# Recognition of a DUF2218 domain by a nanobody

The starting design was a 122-residue nanobody (VHH) set against a largely helical face of a DUF2218 domain-containing protein from a Solirubrobacterales bacterium.

Target sequence: MTQITSRAEVTTDKPVAYMRQLCKHFGHKVDASFGDDTGYMQFDFGRCDLHANNGTLTLDVSAADAESHVRMERVIGSHLERFGRRDELSVAWQG

Starting nanobody: QVQLVETGGGLVQAGGSLRLSCAASGNTSSIDSMGWYRQAPGKQRELVAAIYSGGFTDYADSVQGRFTISRDNAKNAVYLQMNSLTPEDTAVYFCNARVVNLGLTFSEYDYWGQGTQVTVSS

Folding the sequences together gives this model.
């Protein structure tokens, strides 16, 4: 089944720290894990893959239908923007 | 529904300490984060401290290093230890719980306590 996907590239000098925060936060509710520069969060309604590179945290969300895809974007985006309040992080999704 | 009850406010001299407590009851399984906000006369309500699942914390710049937020998950309670208080910390302090619903429609909702007055005299 074809997945609906989108990507956000978030500029930050702490991409690994934010990746770890996201994965640890959701790891109490879903299957989430991370390594040195990659991670994932597997929800019942979709998945987010994370890549922490120099100066950028990349978020790849995927879901089986449009409603679940919007839900993934909202969940991940709202949490990262809240966690990154002091850094004024902004999450913009591009499909 | 989530209900929040704050305790621990009061009058304290500058340089002193207070500890605020907030107990959550009701449908607490959906709580995503808890925190403390404050509102001084004539000012907007502002974040003081937040604590998230996974134990990560966020603090306003003005309280960093002086205030410590902590959570007792078994009691569904959050605490704010306030040290080195100054008159600028005088405000009504509100407990907050943010509920996130990951069901068919994603939703977020903030619950607030009644507020507890903290007054710091010089």
């Amino acid at each position: 089944m074809t997945q609906i996907t989108s990507r956000a590239e978030v500029t930050t000098d702490k991409p690994v720290a934010y990746m770890r925060q996201l994965c640890k936060h959701f790891g109490h509710k879903v299957d989430a894990s991370f390594g040195d520069d990659t991670g994932y969060m597997q929800f019942d309604f979709g998945r987010c893959d994370l890549h922490a590179n120099n100066g950028t945290l990349t978020l790849d969300v995927s879901a089986a239908d449009a409603e679940s895809h919007v839900r993934m974007e909202r969940v991940i985006g709202s949490h990262l923007e809240r966690f990154g309040r002091r850094d004024e992080l902004s999450v913009a999704w591009q499909g | 529904q989530v209900q929040l009850v704050e305790t621990g406010g009061g009058l304290v001299q500058a340089g002193g300490s207070l500890r605020l407590s907030c107990a959550a009851s009701g449908n607490t399984s959906s709580i995503d984060s808890m925190g403390w906000y404050r509102q001084a006369p004539g000012k907007q309500r502002e974040l003081v401290a937040a604590i998230y699942s996974g134990g990560f914390t966020d603090y306003a710049d003005s309280v960093q290093g002086r205030f410590t937020i902590s959570r007792d998950n078994a009691k569904n309670a959050v605490y704010l230890q306030m040290n080195s208080l100054t008159p600028e910390d005088t405000a009504v302090y509100f407990c907050n719980a943010r509920v996130v619903n990951l069901g068919l429609t994603f939703s977020e909702y903030d619950y607030w306590g009644q507020g507890t007055q903290v007054t710091v005299s010089s």

In CDR1, Asp32 hydrogen-bonded to target His25 and His79 and formed salt bridges with Lys29 and Arg82. In CDR2, Tyr52 lay against target Arg82 and Phe83, and Phe56 against Gln21 and Lys24. Nanobody Asp58 and Asp61 paired with target Arg85 and Arg86, while CDR3 ran along the helix carrying Arg71, Val75 and His79.

All structures and binding outcomes here were computational estimates, and none was measured. Residues are numbered sequentially along each chain, without an antibody numbering scheme. Every substitution was in the nanobody, and each design was made from and compared with the baseline, the best design up to that point.

## Design 1: Position 32

Asp32→Ser in CDR1 ranked far worse. The model no longer placed the nanobody with confidence. Serine is short and neutral, and probably could not replace a carboxylate that had engaged target His25, His79, Lys29 and Arg82.

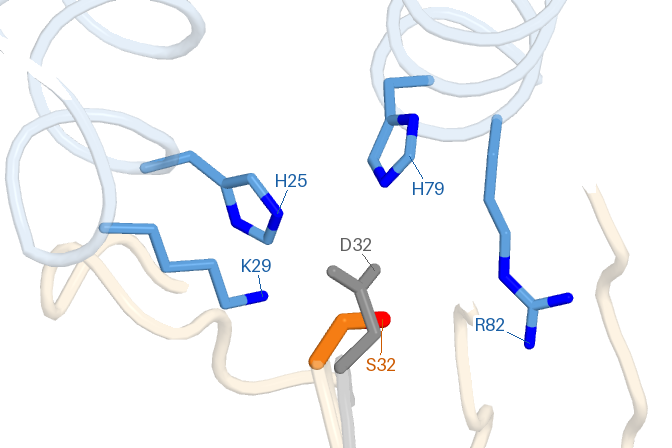
Asp32→Ser beside target His25, Lys29, His79 and Arg82, with the old side chain gray, the new one orange and target residues blue. Only one of the repeated predictions is pictured each time, with dashes for its possible hydrogen bonds; only those that persist from model to model count as bonds in the text.

## Design 2: Positions 32, 52, 103 and 104

Asp32→Gly, Tyr52→Phe, Gly103→Leu and Leu104→Ile together were predicted to impair binding severely. No reliable pose emerged. Losing the Asp32 carboxylate was a plausible cause, given design 1, although the changes facing target Phe83 and Arg71 could also have contributed.

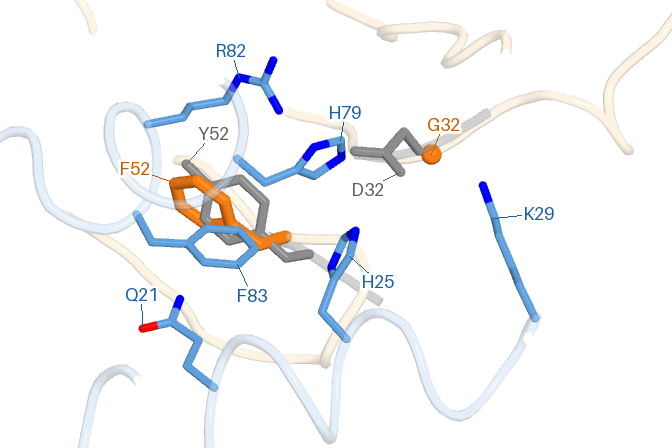
Tyr52→Phe and Asp32→Gly laid onto the earlier pose, near target His25, His79, Arg82 and Phe83.

## Design 3: Position 52

Tyr52→Phe alone, in CDR2, was predicted to improve binding and became the baseline. The ring stayed against target Arg82 and Phe83 and also reached His25. Nanobody Phe56 shifted from Lys24 to Phe83, and Ser33 gained a hydrogen bond to Arg82, which lost contact with nanobody Arg98 and Glu108. Removing the hydroxyl may have let the aromatic rings settle more closely in this arrangement.

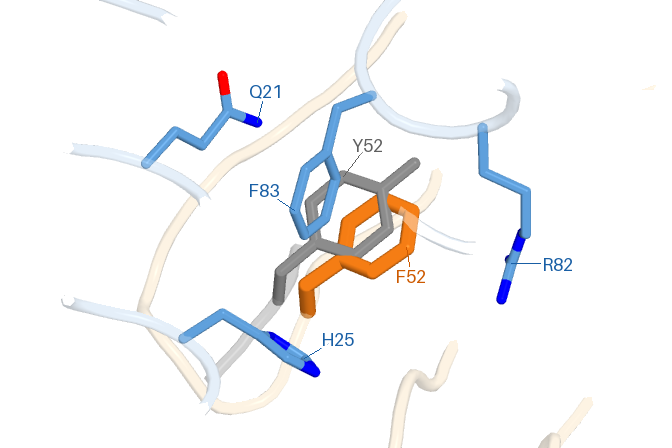
Tyr52→Phe among target Gln21, His25, Arg82 and Phe83.

## Design 4: Positions 56, 59 and 103

The combination of Phe56→Ile, Tyr59→Gln and Gly103→Asp was inferior by the score. Ile56 still met target Gln21 and Phe83, though without a flat aromatic face. The backbone at 59 kept its hydrogen bond to Arg85 but lost that to Arg86, and Asp103 only grazed Phe45. The cost could not be assigned to any one substitution.

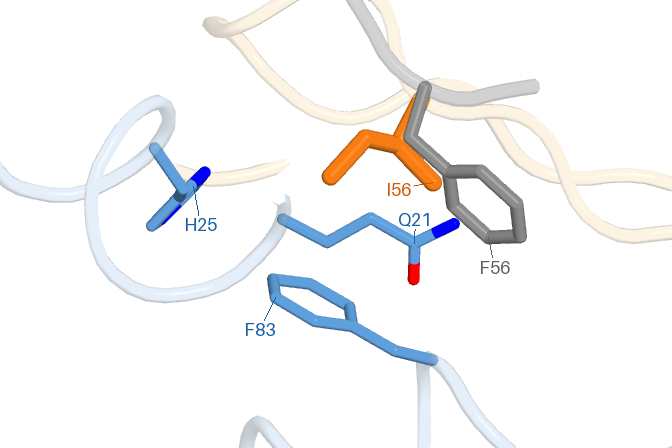
Phe56→Ile beside target Gln21, His25 and Phe83.

## Design 5: Positions 32, 56 and 59

With Asp32→Glu, Phe56→Tyr and Tyr59→Ile, the design ranked far worse. Its placement became uncertain. Glutamate retained the charge but may have been too long to fit between target His25 and His79. The accompanying CDR2 substitutions left that explanation tentative.

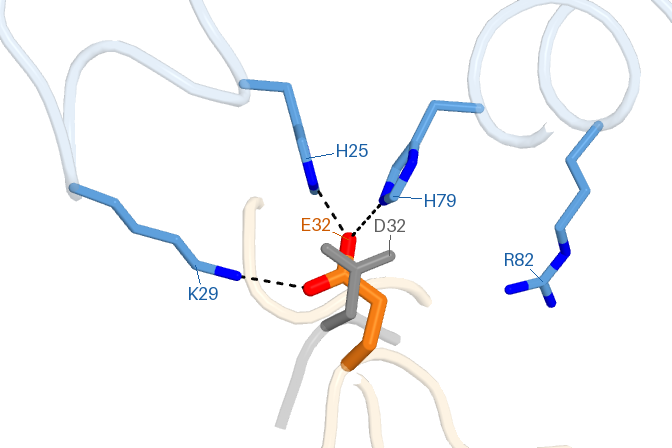
Asp32→Glu with target His25, Lys29, His79 and Arg82.

## Design 6: Position 98

Arg98→Phe in CDR3 was expected to reduce affinity sharply. It removed a positive charge near target Arg82 and laid a ring against that residue, while nanobody Asp110 gained a salt bridge to it. However, the Ser33 hydrogen bond to Arg82, the Phe56 contact with Phe83 and the Tyr59 backbone bond to Arg85 all disappeared. These losses may have outweighed the local benefit.

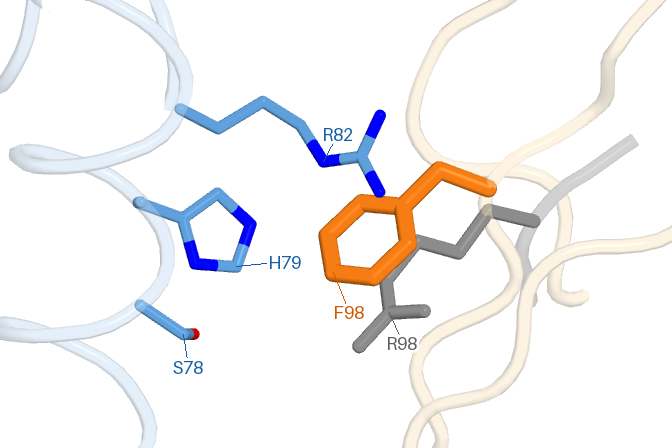
Arg98→Phe near target Ser78, His79 and Arg82.

## Design 7: Position 53

Ser53→Arg in CDR2 ranked worse. Serine had only brushed target His25 and His28, whereas arginine rested against His28, and nanobody Asp32 regained its salt bridge with Arg82. These added contacts did not explain the decline.

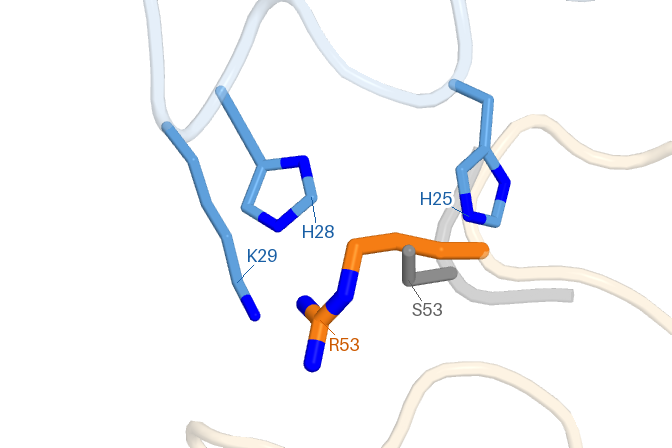
Ser53→Arg beside target His25, His28 and Lys29.

## Design 8: Positions 32, 56, 58 and 103

Asp32→Asn, Phe56→Gly, Asp58→Ser and Gly103→Val gave a design that was far inferior by the score. It had no dependable pose. The set removed the charges facing target Lys29 and Arg85 along with the ring against Gln21 and Phe83, so it could not show whether asparagine alone would have served at 32.

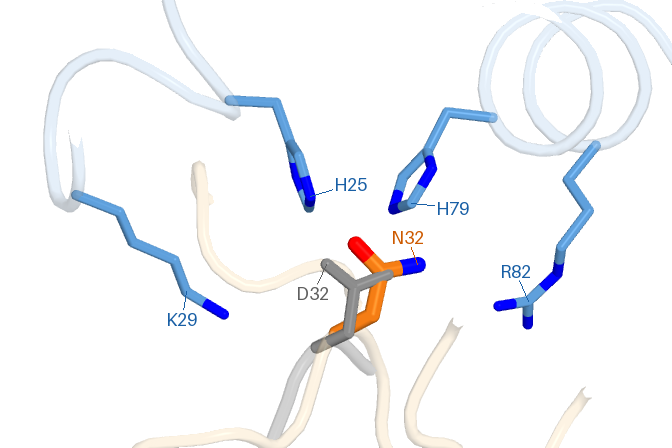
Asp32→Asn laid onto the earlier pose, with target His25, Lys29, His79 and Arg82.

## Design 9: Positions 52, 56, 100 and 105

Phe52→Tyr, Phe56→Leu, Val100→Ile and Thr105→Asp were together predicted to impair binding. Tyr52 added a hydrogen bond to target Arg82, and Leu56 kept the same neighbours as phenylalanine. Ile100 made only glancing contact with His79, where valine had sat firmly, and Asp105 found no stable partner. Nanobody Leu104 also lost its backbone bond to Arg71. Looser packing may have offset the new hydrogen bond.

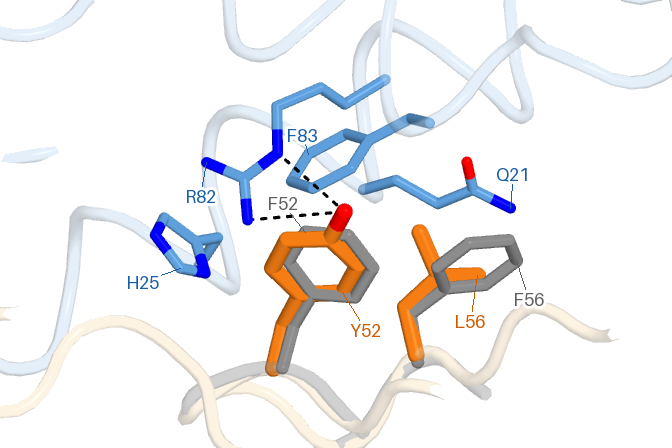
Phe52→Tyr and Phe56→Leu near target Gln21, His25, Arg82 and Phe83.

## Design 10: Position 103

Gly103→Phe in CDR3 left the ranking essentially unchanged, and the baseline was kept. Glycine had only skimmed target Arg71, and the new ring made no persistent contact. It appeared to be tolerated without contributing.

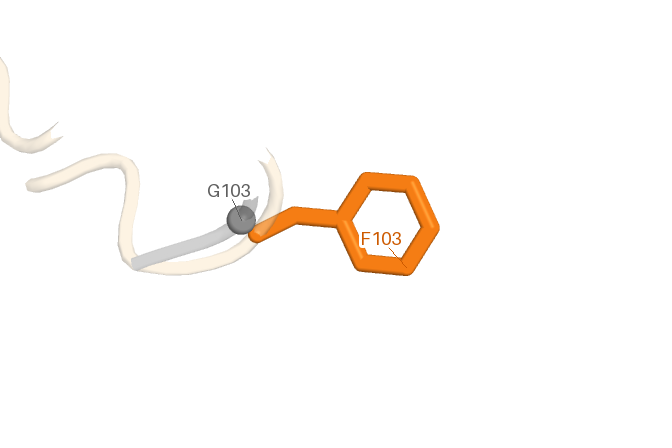
Gly103→Phe, with no target residue close enough to be drawn.

## Design 11: Positions 103, 104 and 109

Gly103→Phe combined with Leu104→Pro and Tyr109→Glu was expected to enhance affinity, and all three were carried forward. Phe103 now lay against target Phe45 and Arg71. Pro104 preserved the backbone hydrogen bond to Arg71, and nanobody Leu102 added another while leaving Phe26 and Phe43.

Since Phe103 alone had made no difference, proline may have shaped the loop so that the ring reached the target. Glu109 had no consistent contact, but its charge might have suited this arginine-rich face. Their contributions were not separated.

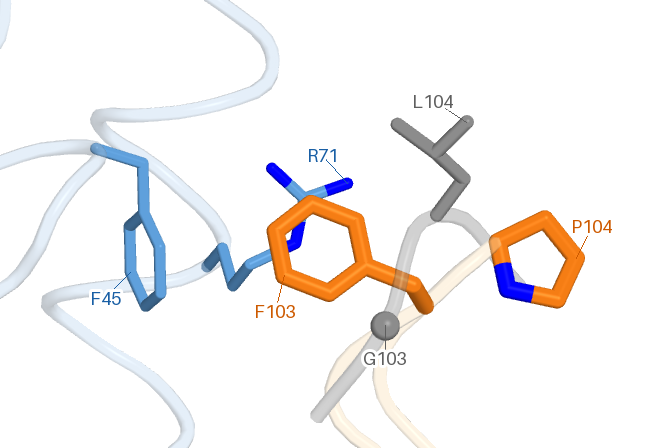
Gly103→Phe and Leu104→Pro near target Phe45 and Arg71, with the old nanobody laid onto the new pose.

## Design 12: Position 106

Phe106→Tyr in CDR3 ranked about level with the baseline and was not adopted. Either ring lay against target Arg74 and Val75, suggesting that the hydroxyl mattered little here.

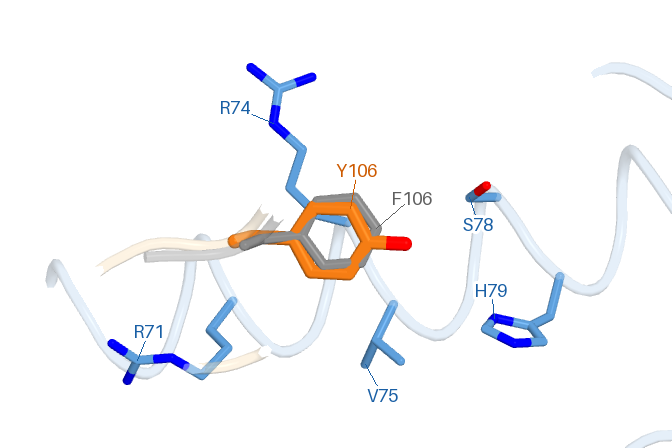
Phe106→Tyr along target Arg71, Arg74, Val75, Ser78 and His79.

## Design 13: Position 56

Phe56→Met in CDR2 was inferior by the score. Methionine still touched target Gln21 and Phe83, but elsewhere nanobody Leu102 and Phe103 lost contacts with Arg71, and Asp32 sat less closely against His79. A flexible chain may have steadied the complex less well than a rigid ring, consistent with the designs containing Ile56 and Leu56.

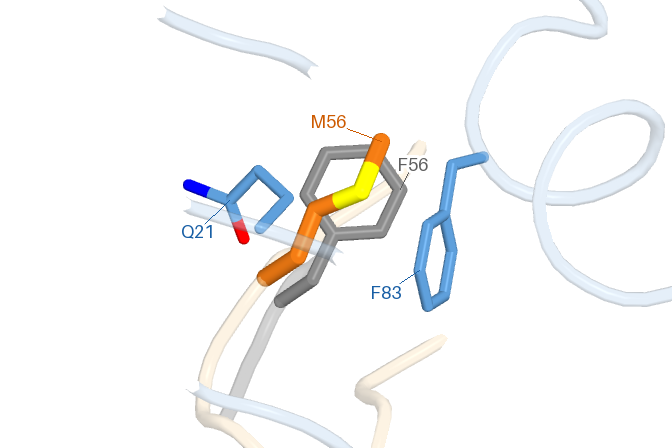
Phe56→Met beside target Gln21 and Phe83.

## Design 14: Positions 56, 102 and 103

Phe56→Asn, Leu102→Gln and Phe103→Glu were predicted to impair binding greatly. The model could not settle on a pose. Polar groups had replaced hydrophobic ones both at target Phe83 and around Phe45 and Val75, probably weakening both patches at once.

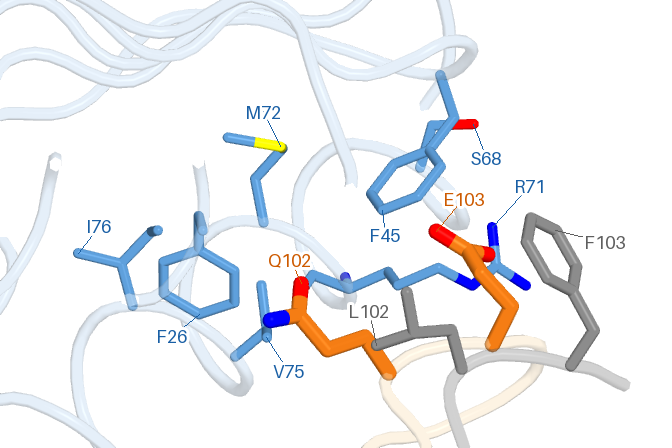
Leu102→Gln and Phe103→Glu laid onto the earlier pose, near target Phe26, Phe45, Arg71 and Val75.

## Design 15: Positions 52, 53, 98 and 106

Phe52→Tyr, Ser53→Arg, Arg98→Phe and Phe106→Tyr together ranked better, establishing a new baseline. Tyr52 kept its contact with target Phe83 and hydrogen-bonded to Arg85, as did framework Tyr37. Arg53 lay along His25 and His28, forming a hydrogen bond to the latter. Phe98 rested against Arg82, which bonded to nanobody Asn96 in place of Ser33. Tyr106 stayed on Arg74 and Val75. Asp32 lost its salt bridges but held both target histidines.

Individually, on earlier baselines, Arg53 and Phe98 had ranked worse, Tyr106 had been neutral, and Tyr52 had been inferior to phenylalanine. Their value thus seemed to depend on context, perhaps through a shared rearrangement around target Arg82 and Arg85.

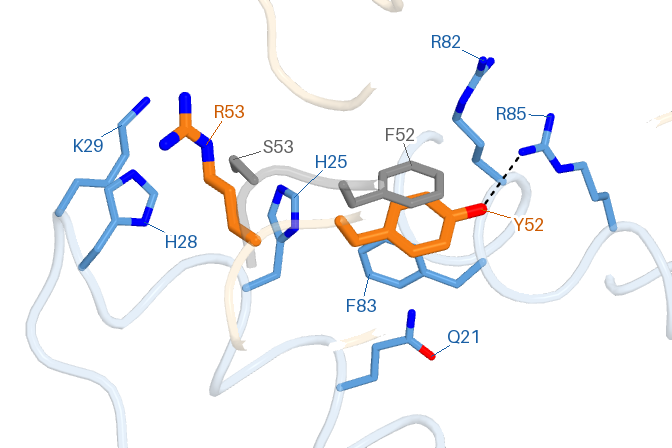
Phe52→Tyr and Ser53→Arg near target His25, His28, Arg82, Phe83 and Arg85.

## Design 16: Positions 54, 104 and 105

Gly54→Leu, Pro104→Gly and Thr105→Asn were expected to reduce affinity substantially. No trustworthy placement was found. Leucine may have crowded the CDR2 turn near target Lys24, or glycine may have loosened the CDR3 backbone that bonded to Arg71.

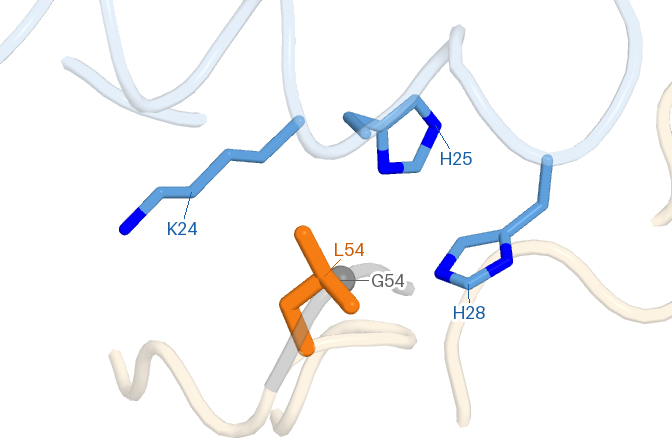
Gly54→Leu beside target Lys24, His25 and His28.

## Design 17: Position 52

Tyr52→Arg was far inferior by the score. The pose became unreliable. The substitution removed the ring against target Phe83 and put a positive charge near Arg82 and Arg85, so lost packing and repulsion were both likely causes.

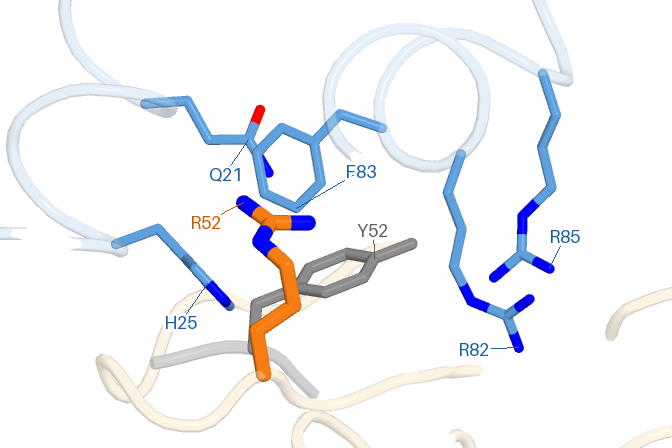
Tyr52→Arg laid onto the earlier pose, near target His25, Arg82, Phe83 and Arg85.

## Design 18: Position 32

Asp32→Tyr ranked far worse. Again the model lost confidence in the complex. Even without its salt bridges, aspartate had linked target His25 and His79, and a bulky phenol presumably could not reproduce that geometry.

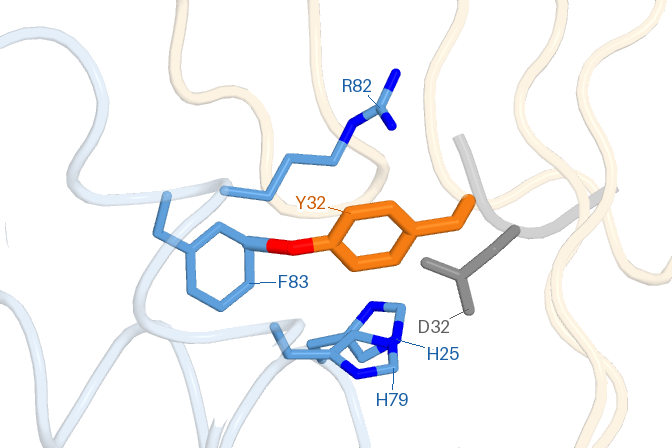
Asp32→Tyr among target His25, His79, Arg82 and Phe83.

## Design 19: Positions 53, 98 and 106

Arg53→Ile, Phe98→Arg and Tyr106→Phe were predicted to impair binding markedly. Ile53 touched target His25 and His28 but could not hydrogen-bond, Arg98 returned a like charge beside Arg82, and Phe106 added contact with Arg71. Nanobody Tyr37 and Tyr52 lost their bonds to Arg85, which turned to Asp58 and the Tyr59 backbone. Given design 12, the changes at 53 and 98 were the likelier causes.

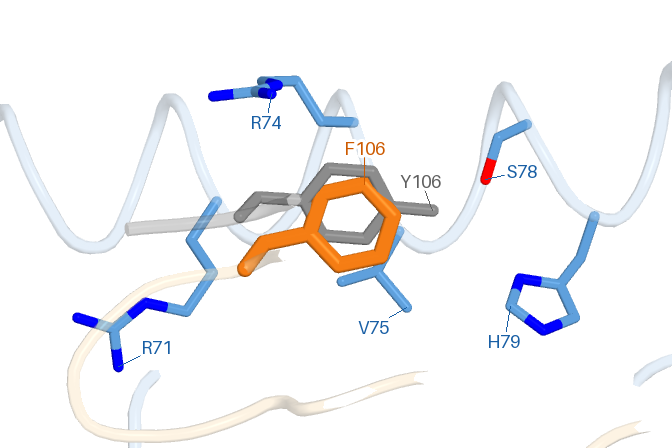
Tyr106→Phe along target Arg71, Arg74, Val75, Ser78 and His79.

## The resulting nanobody

Design 15 was the best overall, ranking far better than the start with a confidently predicted interface. It carried Ser53→Arg, Arg98→Phe, Gly103→Phe, Leu104→Pro, Phe106→Tyr and Tyr109→Glu, with position 52 back at tyrosine.

Final nanobody: QVQLVETGGGLVQAGGSLRLSCAASGNTSSIDSMGWYRQAPGKQRELVAAIYRGGFTDYADSVQGRFTISRDNAKNAVYLQMNSLTPEDTAVYFCNAFVVNLFPTYSEEDYWGQGTQVTVSS

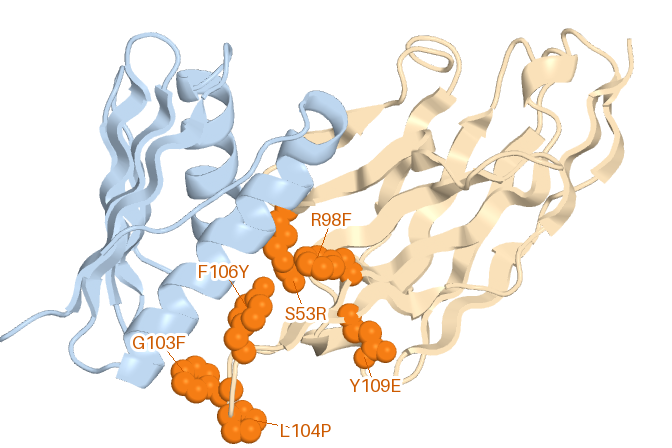
The final complex, with the target pale blue, the nanobody pale orange and side chains that differ from the start as orange spheres.

## What the predictions favored

The clearest preference was for aspartate at nanobody position 32, hydrogen-bonded to target His25 and His79. Every design that replaced it lost a credible pose. In CDR2, the predictions favored phenylalanine or tyrosine at 52, against target Phe83, and phenylalanine at 56, against Gln21.

In CDR3, they favored hydrophobic Leu102 and Phe103 around target Phe45, with Pro104 alongside and backbone hydrogen bonds to Arg71. Val100 covered target His79, and either phenylalanine or tyrosine served at 106 against Arg74 and Val75.

The target's other arginines were met by acidic and hydrogen-bonding groups: nanobody Asp58 and Asp61 at Arg86, Tyr37 and Tyr52 at Arg85, and Asn96 and Asp110 at Arg82. Nanobody Arg53 against His28 and Phe98 against Arg82 were favored only in combination with other substitutions.

The predictions argued against replacing Asp32, placing a positive charge at 52, giving up the ring at 56, or making the hydrophobic positions polar together. They also cautioned against judging a substitution by its added contacts alone, since the same side chain could fare differently as its neighbours changed.